User: The target is a DUF4440 domain-containing protein from Heligmosomidae.

Target sequence: METFYSSGNIDKLIEYYHPDAVSVDKGRNIAYGIQGIKQMYSKYFGAYGPTKFEVTDEKYQGTEDYLVLHCRCKMESKIQGAEDVRIVSIWKKHDGKWLVYHEEYSDAT

Starting minibinder: QSVDELDSILKKDPKERKKLINILLKIIVKDDDDDDDDDDDEEILSILKSLSSRQLAFLYNLHKNIGMDSPSMKSIMMHQYLFNSLFIQ

Backbone model:
Amino acid sequence: METFYSSGNIDKLIEYYHPDAVSVDKGRNIAYGIQGIKQMYSKYFGAYGPTKFEVTDEKYQGTEDYLVLHCRCKMESKIQGAEDVRIVSIWKKHDGKWLVYHEEYSDAT
Amino acid sequence: QSVDELDSILKKDPKERKKLINILLKIIVKDDDDDDDDDDDEEILSILKSLSSRQLAFLYNLHKNIGMDSPSMKSIMMHQYLFNSLFIQ
Repeated sequence: METFYSSGNIDKLIEYYHPDAVSVDKGRNIAYGIQGIKQMYSKYFGAYGPTKFEVTDEKYQGTEDYLVLHCRCKMESKIQGAEDVRIVSIWKKHDGKWLVYHEEYSDAT
Repeated sequence: QSVDELDSILKKDPKERKKLINILLKIIVKDDDDDDDDDDDEEILSILKSLSSRQLAFLYNLHKNIGMDSPSMKSIMMHQYLFNSLFIQ
């Protein structure tokens, strides 16, 4: 699926999001719900374009119904250049399926 | 085995990377729903091959340490893949 970069991929990605999910880009934007998150990812796709990721400091913790994932991500965007971010995602078990309930991006400096 | 240690092994040894991909495939497919679709297996394999060594190491470490079931592992894998598809070319 090389370069299968389309609104279809955003639609598929959002299937893994809880209906009440919130995505926070600290100091930039807050996306509420599936429609807000779709709009956020569409904006980021345009703004960042092709980007190389180097992920470190992966941590996880959780219970039967909640999983919290942390990582640090060094991004190399052809458009935006180098960025270093911290990512937190909280997954919640919803009707027997794990969905992203919250995610947060912040500067990792 | 930490994510850092396993990642280092996978980057240095293509045979170990291939072995881990096959292990993860079996974990993810084993407890998928009642739909036993062979096309699904090929799609999952293709997705696993597209992931970085670090992503594969993280999935394995998550499974080993938390004992997540196949649907949960598949969900996390798919999210990684779809997120990557928006930004990694």

All structures and outcomes here come from computed predictions, not measurements.

The first round alters binder I76, which rests on target W91 from helix 5, and the terminal Q89, which lies against target P50. Is predicted binding lost with I76T+Q89T?

Expert: Yes, predicted binding declines, so the starting design remains the current lead. T76 hardly reaches W91, T89 shifts to target E2, and binder H79 stops packing against target Y17. A smaller, more polar residue probably covers the tryptophan poorly, though neither change is tested alone.

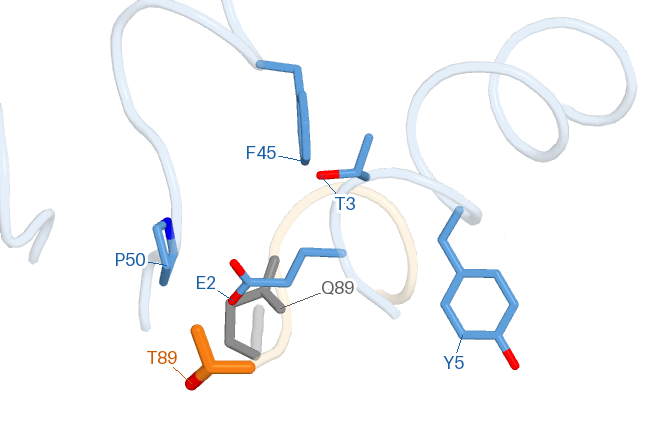
Q89T near target E2, F45 and P50, with the old side chain gray, the new one orange and target residues blue. Dashes in these pictures mark polar contacts in a single prediction; the text goes by what most predictions agree on, which may be fewer bonds.

User: Binder N61, in helix 4, packs against target Y60 and hydrogen-bonds to it. N61D: good idea or bad idea?

Expert: Good idea, predicted affinity rises, and N61D joins the current lead. D61 also packs and hydrogen-bonds with Y60, so the contacts don't explain the gain.

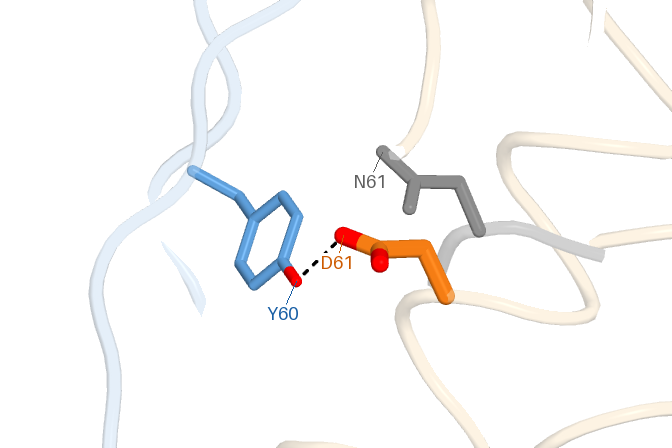
N61D beside target Y60.

User: Binder F58, in helix 4, touches target E58, Y60 and L69. Binder N65 hydrogen-bonds to Y60, and binder M78 meets target Y16. Can F58Y+N65G+M78I be regarded as beneficial?

Expert: No, it is predicted to be detrimental. Y58 keeps only E58, G65 scarcely reaches Y60, and I78 still meets Y16. Loosening the hold on Y60 is a plausible cause, and glycine may also destabilize the helix.

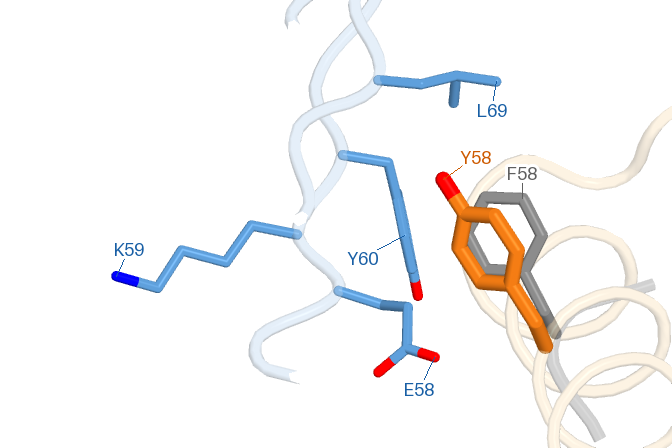
F58Y among target E58, Y60 and L69.

User: In helix 5, binder L82 spans target K12, L13 and Y16, sharing Y16 with binder M78. Claim: M78F+L82T and the current lead bind about equally in the predictions. True or false?

Expert: False; the variant is predicted to bind far worse. F78 keeps Y16 but T82 loses it, and binder H79 no longer packs against target Y17. Threonine is probably too short and polar for this patch, although the two effects aren't separated.

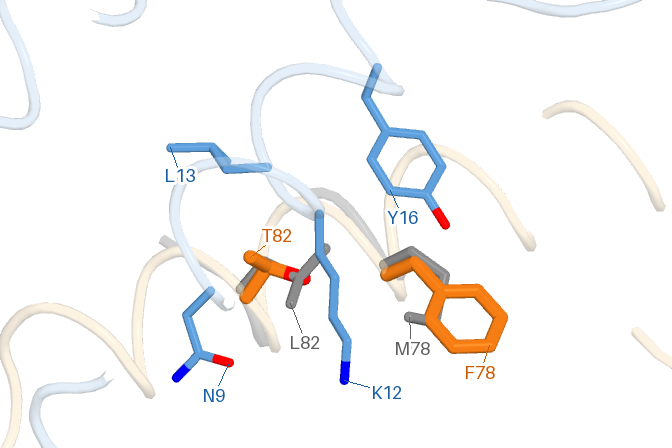
L82T and M78F near target K12, L13 and Y16.

User: Binder V3, in helix 1, grazes target E58, binder L86 touches target N9 and I10, and binder Q89 meets target P50. What's the likely effect of V3K+L86Y+Q89R?

Expert: Likely a loss in binding, by the predictions. K3 packs against E58 and hydrogen-bonds to its backbone, R89 keeps P50, and Y86 trades N9 for target Y5, S6 and F45. Added contacts need not mean a better fit, and these leave the loss unexplained.

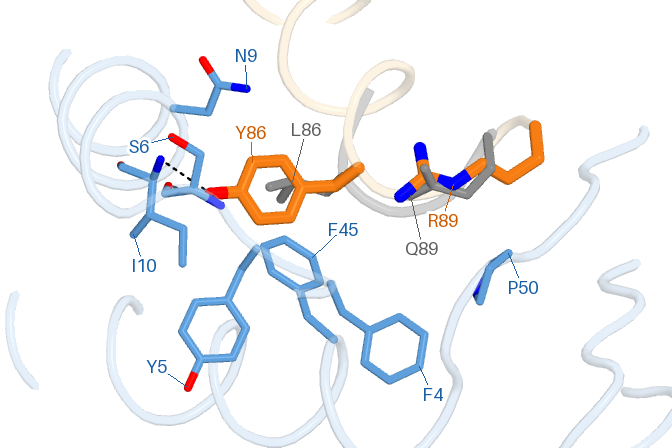
L86Y and Q89R near target Y5, I10, F45 and P50.

User: Binder V3 and P71 only brush target E58 and G96, respectively, while binder F83 sits against target Y41 and F53. Does V3I+P71A+F83M weaken predicted binding?

Expert: No, it is predicted to strengthen it, and all three enter the current lead. I3 now packs against E58, A71 stays marginal, and M83 keeps Y41 while exchanging F53 for target L13. Flexible methionine may fit better between these helical residues, but the credit belongs to the set.

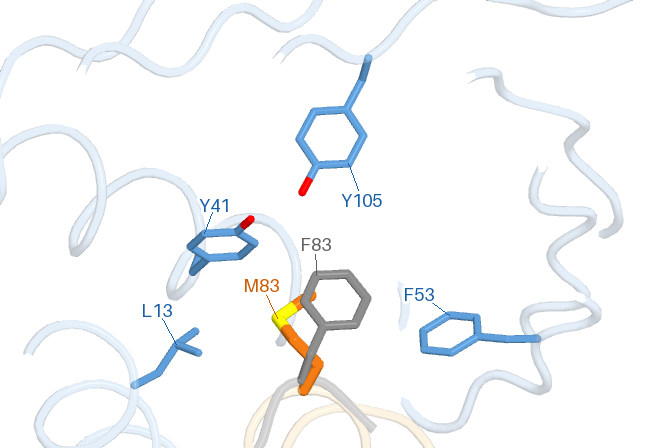
F83M among target L13, Y41 and F53.

User: Binder S75, in helix 5, touches target Y16. Is predicted binding lost with S75N?

Expert: No, it's preserved in the model, and S75 stays. N75 keeps Y16 and adds a hydrogen bond to the backbone of target W98. That bond may merely repay the cost of displacing water.

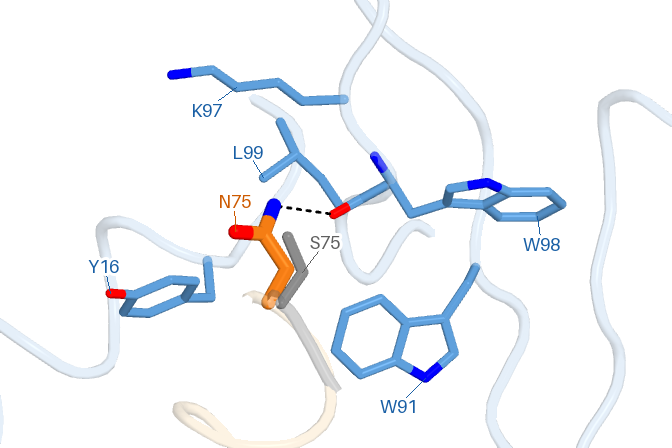
S75N near target Y16 and W98.

User: Binder D61 packs and hydrogen-bonds with target Y60. D61V: good idea or bad idea?

Expert: Neither, really. Predicted binding holds steady, and D61 stays. V61 touches Y60 without hydrogen bonds, and binder F58 slips off that ring. This suggests that neither charge nor hydrogen bonding is essential at position 61.

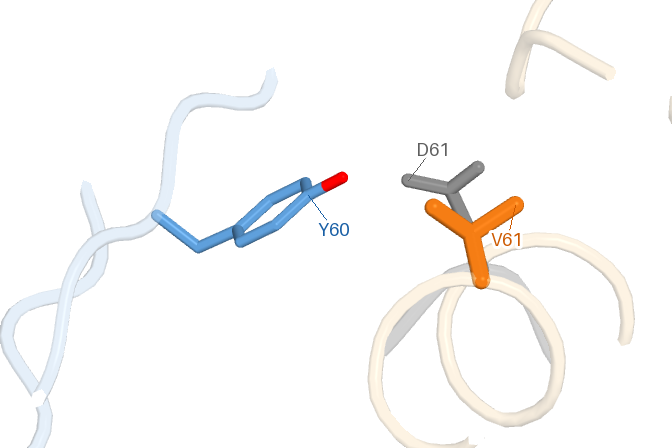
D61V beside target Y60.

User: Binder I66, in helix 4, leans on target Y60, and binder L82 covers target K12, L13 and Y16. Can I66Q+L82F be regarded as beneficial?

Expert: Yes, it is predicted to be beneficial, and both join the current lead. Each keeps its old partners, with Q66 adding target L67 and F82 adding target N9. Binder S85 now packs against N9 too. The broad ring may cover that target helix more fully, though Q66 could also contribute.

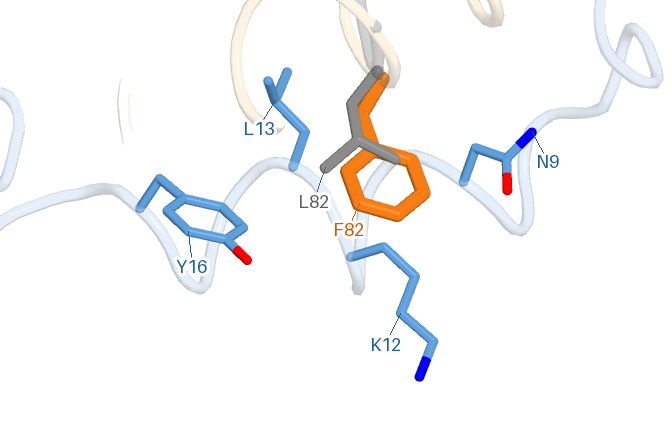
L82F against target N9, K12, L13 and Y16.

User: Binder R54, in helix 4, forms a salt bridge with target E58 and a hydrogen bond to the backbone of target V55. Claim: R54D and the current lead have similar predicted affinity. True or false?

Expert: False; the variant is modelled to bind far worse. Both interactions vanish, and D54 puts a negative charge near E58. Replacing attraction with repulsion probably explains the large drop.

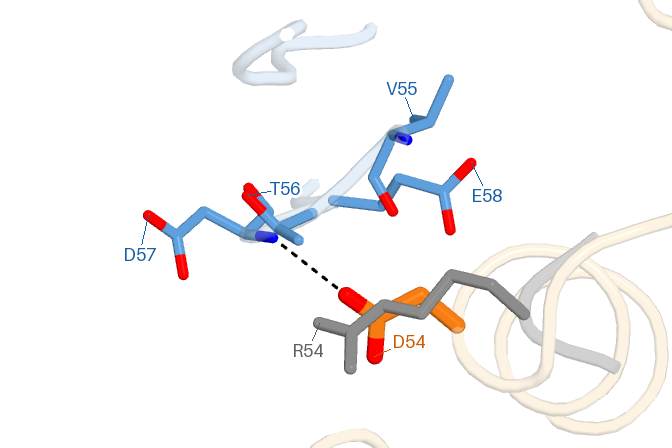
R54D near target V55 and E58.

User: Binder D61, the loop residue M68 and S75 contact target Y60, W98 and Y16, respectively. What's the likely effect of D61I+M68I+S75F?

Expert: A loss in binding is predicted. I61 lacks the hydrogen bonds, I68 moves from W98 to target L67, and F75 adds target K97 and W98. Binder F58 loses Y60, and binder Q66 loses L67. Since valine is tolerated at 61, the other two changes are likelier culprits.

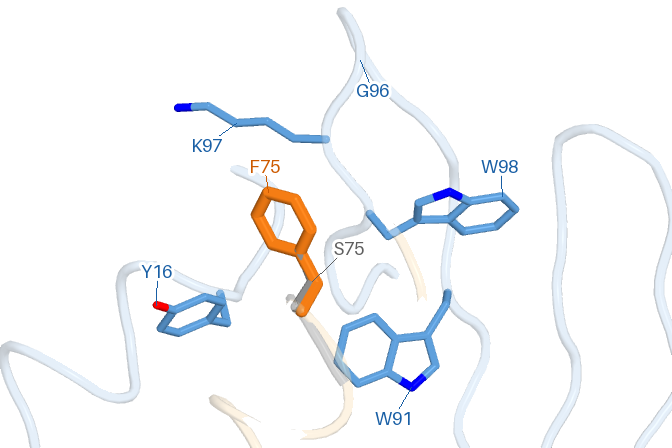
S75F near target Y16, K97 and W98.

User: Binder I76 rests on target W91, and binder M78 on target Y16. Does I76F+M78F weaken predicted binding?

Expert: No, computed binding looks unaffected, and neither is kept. F76 reaches target L67 and W98 as well as W91, and F78 keeps Y16, but binder Q66 leaves target Y60. Gains and losses may cancel. Tolerance of F78 here also points toward L82T as the earlier problem.

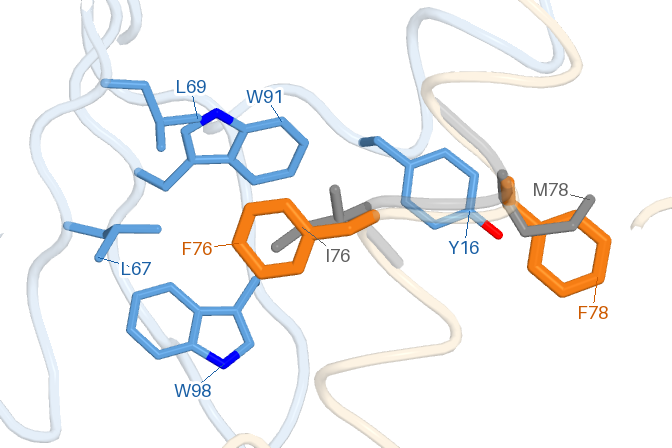
I76F and M78F near target Y16, L67, W91 and W98.

User: Binder I3 lies against target E58. Is predicted binding lost with I3K?

Expert: Yes, it declines in the model. K3 still touches E58 but forms no salt bridge, and binder Q66 loses target L67. Opposite charges apparently need more than proximity, and isoleucine may better suit the glutamate's carbon stem.

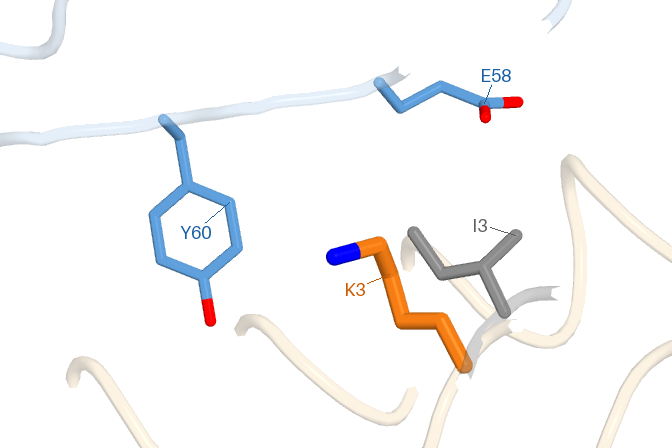
I3K near target E58 and Y60.

User: Binder M78 touches target Y16, binder S85 hydrogen-bonds to target N9, and binder L86 nestles among target N9, I10, Y41 and F45. M78F+S85Q+L86F: good idea or bad idea?

Expert: Bad idea; predicted binding drops. F78 keeps Y16, Q85 loses the hydrogen bond, and F86 swaps N9 for target S6. Binder F87 also loses target Y48, as in the round with L86Y. Losing N9 may matter, and a ring at 86 may crowd its neighbor.

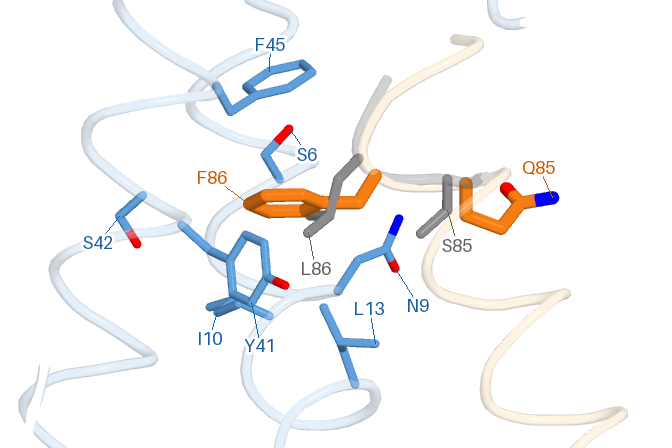
L86F and S85Q near target S6, N9, I10 and F45.

User: Binder D40, in helix 3, has no lasting contact with the target. Can D40E be regarded as beneficial?

Expert: No, it is predicted to be inconsequential and isn't kept. E40 also stays clear of the target, so the slightly longer acid presumably has nothing to act on.

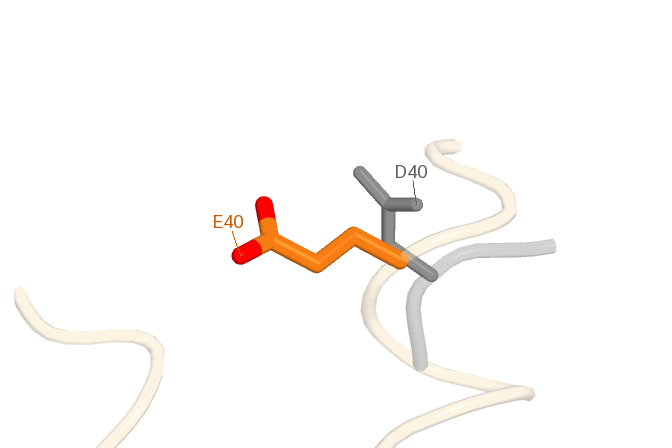
D40E, with no target residue close enough to draw.

User: Binder S50 and N84 have no stable target partners, while binder L86 touches target N9, I10, Y41 and F45. Claim: S50W+N84F+L86I matches the current lead in predicted binding. True or false?

Expert: True, they are modelled to bind about equally, so the current lead stands. W50 finds no partner, F84 reaches target F53 and V55, and I86 trades Y41 for target L13. Isoleucine seems acceptable in this greasy pocket, unless F84 is masking a cost.

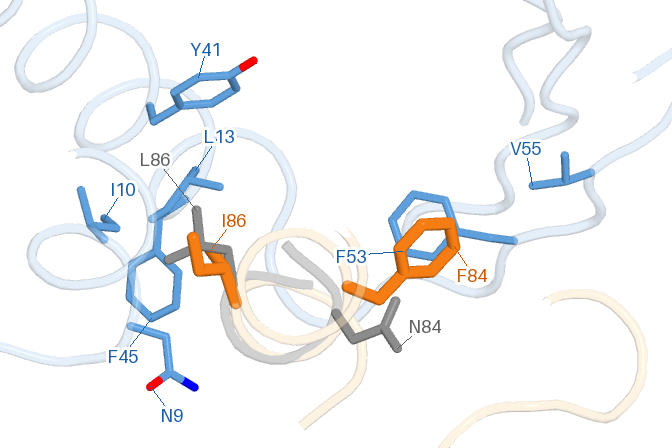
L86I and N84F near target I10, L13, F53 and V55.

User: Binder L62, in helix 4, contacts target Y60 and L67. What's the likely effect of L62I?

Expert: Likely no real change in predicted binding, so L62 stays. I62 keeps both partners, probably because its size and hydrophobicity are so similar.

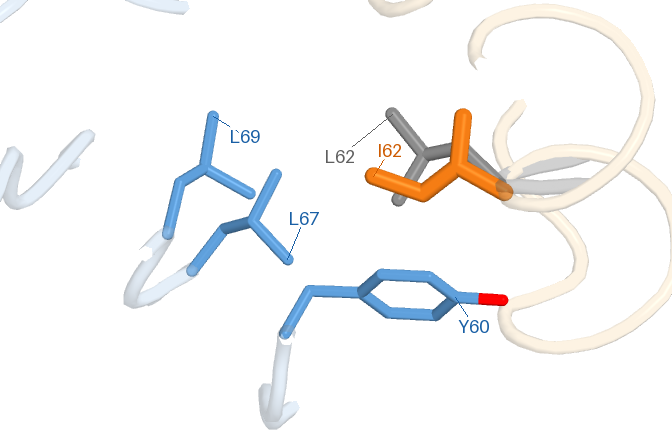
L62I beside target Y60 and L67.

User: Binder F87, at the end of helix 5, packs among target Y44, Y48, T51 and F53, with a backbone hydrogen bond to T51. Does F87E weaken predicted binding?

Expert: Yes, it does in the model. E87 contacts target K52 and F53 and hydrogen-bonds to the F53 backbone, but abandons Y44, Y48 and T51. A new salt bridge from binder D69 to target K93 doesn't compensate. A carboxylate is probably a poor match for this aromatic cluster.

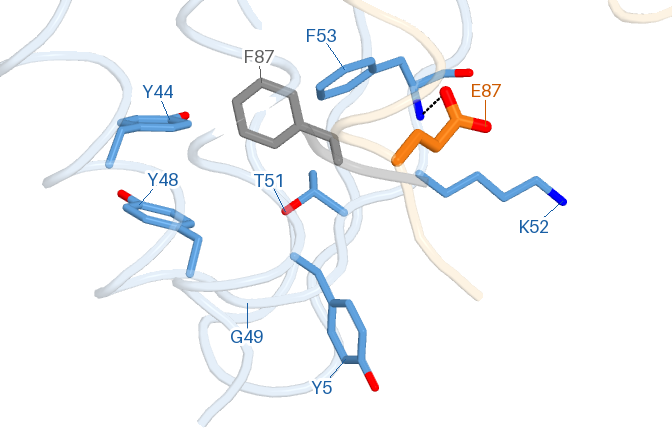
F87E among target Y44, Y48, T51, K52 and F53.

User: Which design comes out best, and what does this target want?

Expert: The best carries V3I+N61D+I66Q+P71A+L82F+F83M. It is predicted to bind far better than the start, with a confidently modelled interface.

Final sequence: QSIDELDSILKKDPKERKKLINILLKIIVKDDDDDDDDDDDEEILSILKSLSSRQLAFLYDLHKNQGMDSASMKSIMMHQYFMNSLFIQ

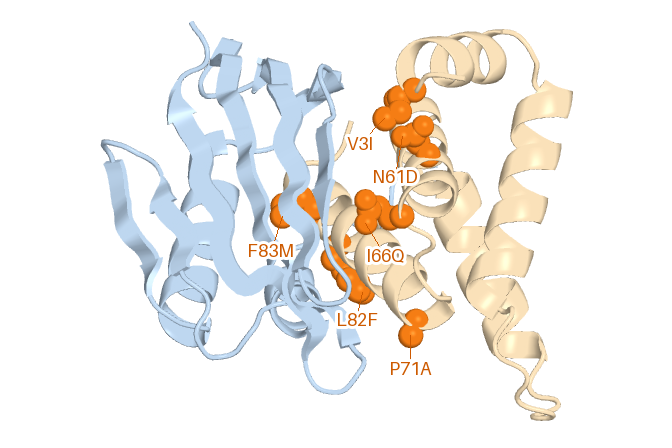
The final complex, with the target pale blue, the binder pale orange and side chains that differ from the start as orange spheres.

The predictions favor an interface carried by binder helices 4 and 5. In helix 4, they favor R54 opposite target E58, with binder F58, L62, N65 and Q66 gathered around target Y60. Aspartate or valine serves at 61, and isoleucine is preferred to lysine at nearby position 3.

In helix 5, they favor hydrophobic coverage: isoleucine or phenylalanine at 76 against target W91, a large nonpolar residue at 82 over target L13 and Y16, methionine at 83, an aliphatic residue at 86, and phenylalanine at 87 in the aromatic cluster. Binder H79 and S85 supply hydrogen bonds to target Y17 and N9, respectively.

The predictions argue most directly against acids at 54 or 87 and lysine at 3. Threonine at 76 or 82, glycine at 65 and rings at 86 also look unfavorable, though these, like most of the helix 5 preferences, are inferred from combined changes.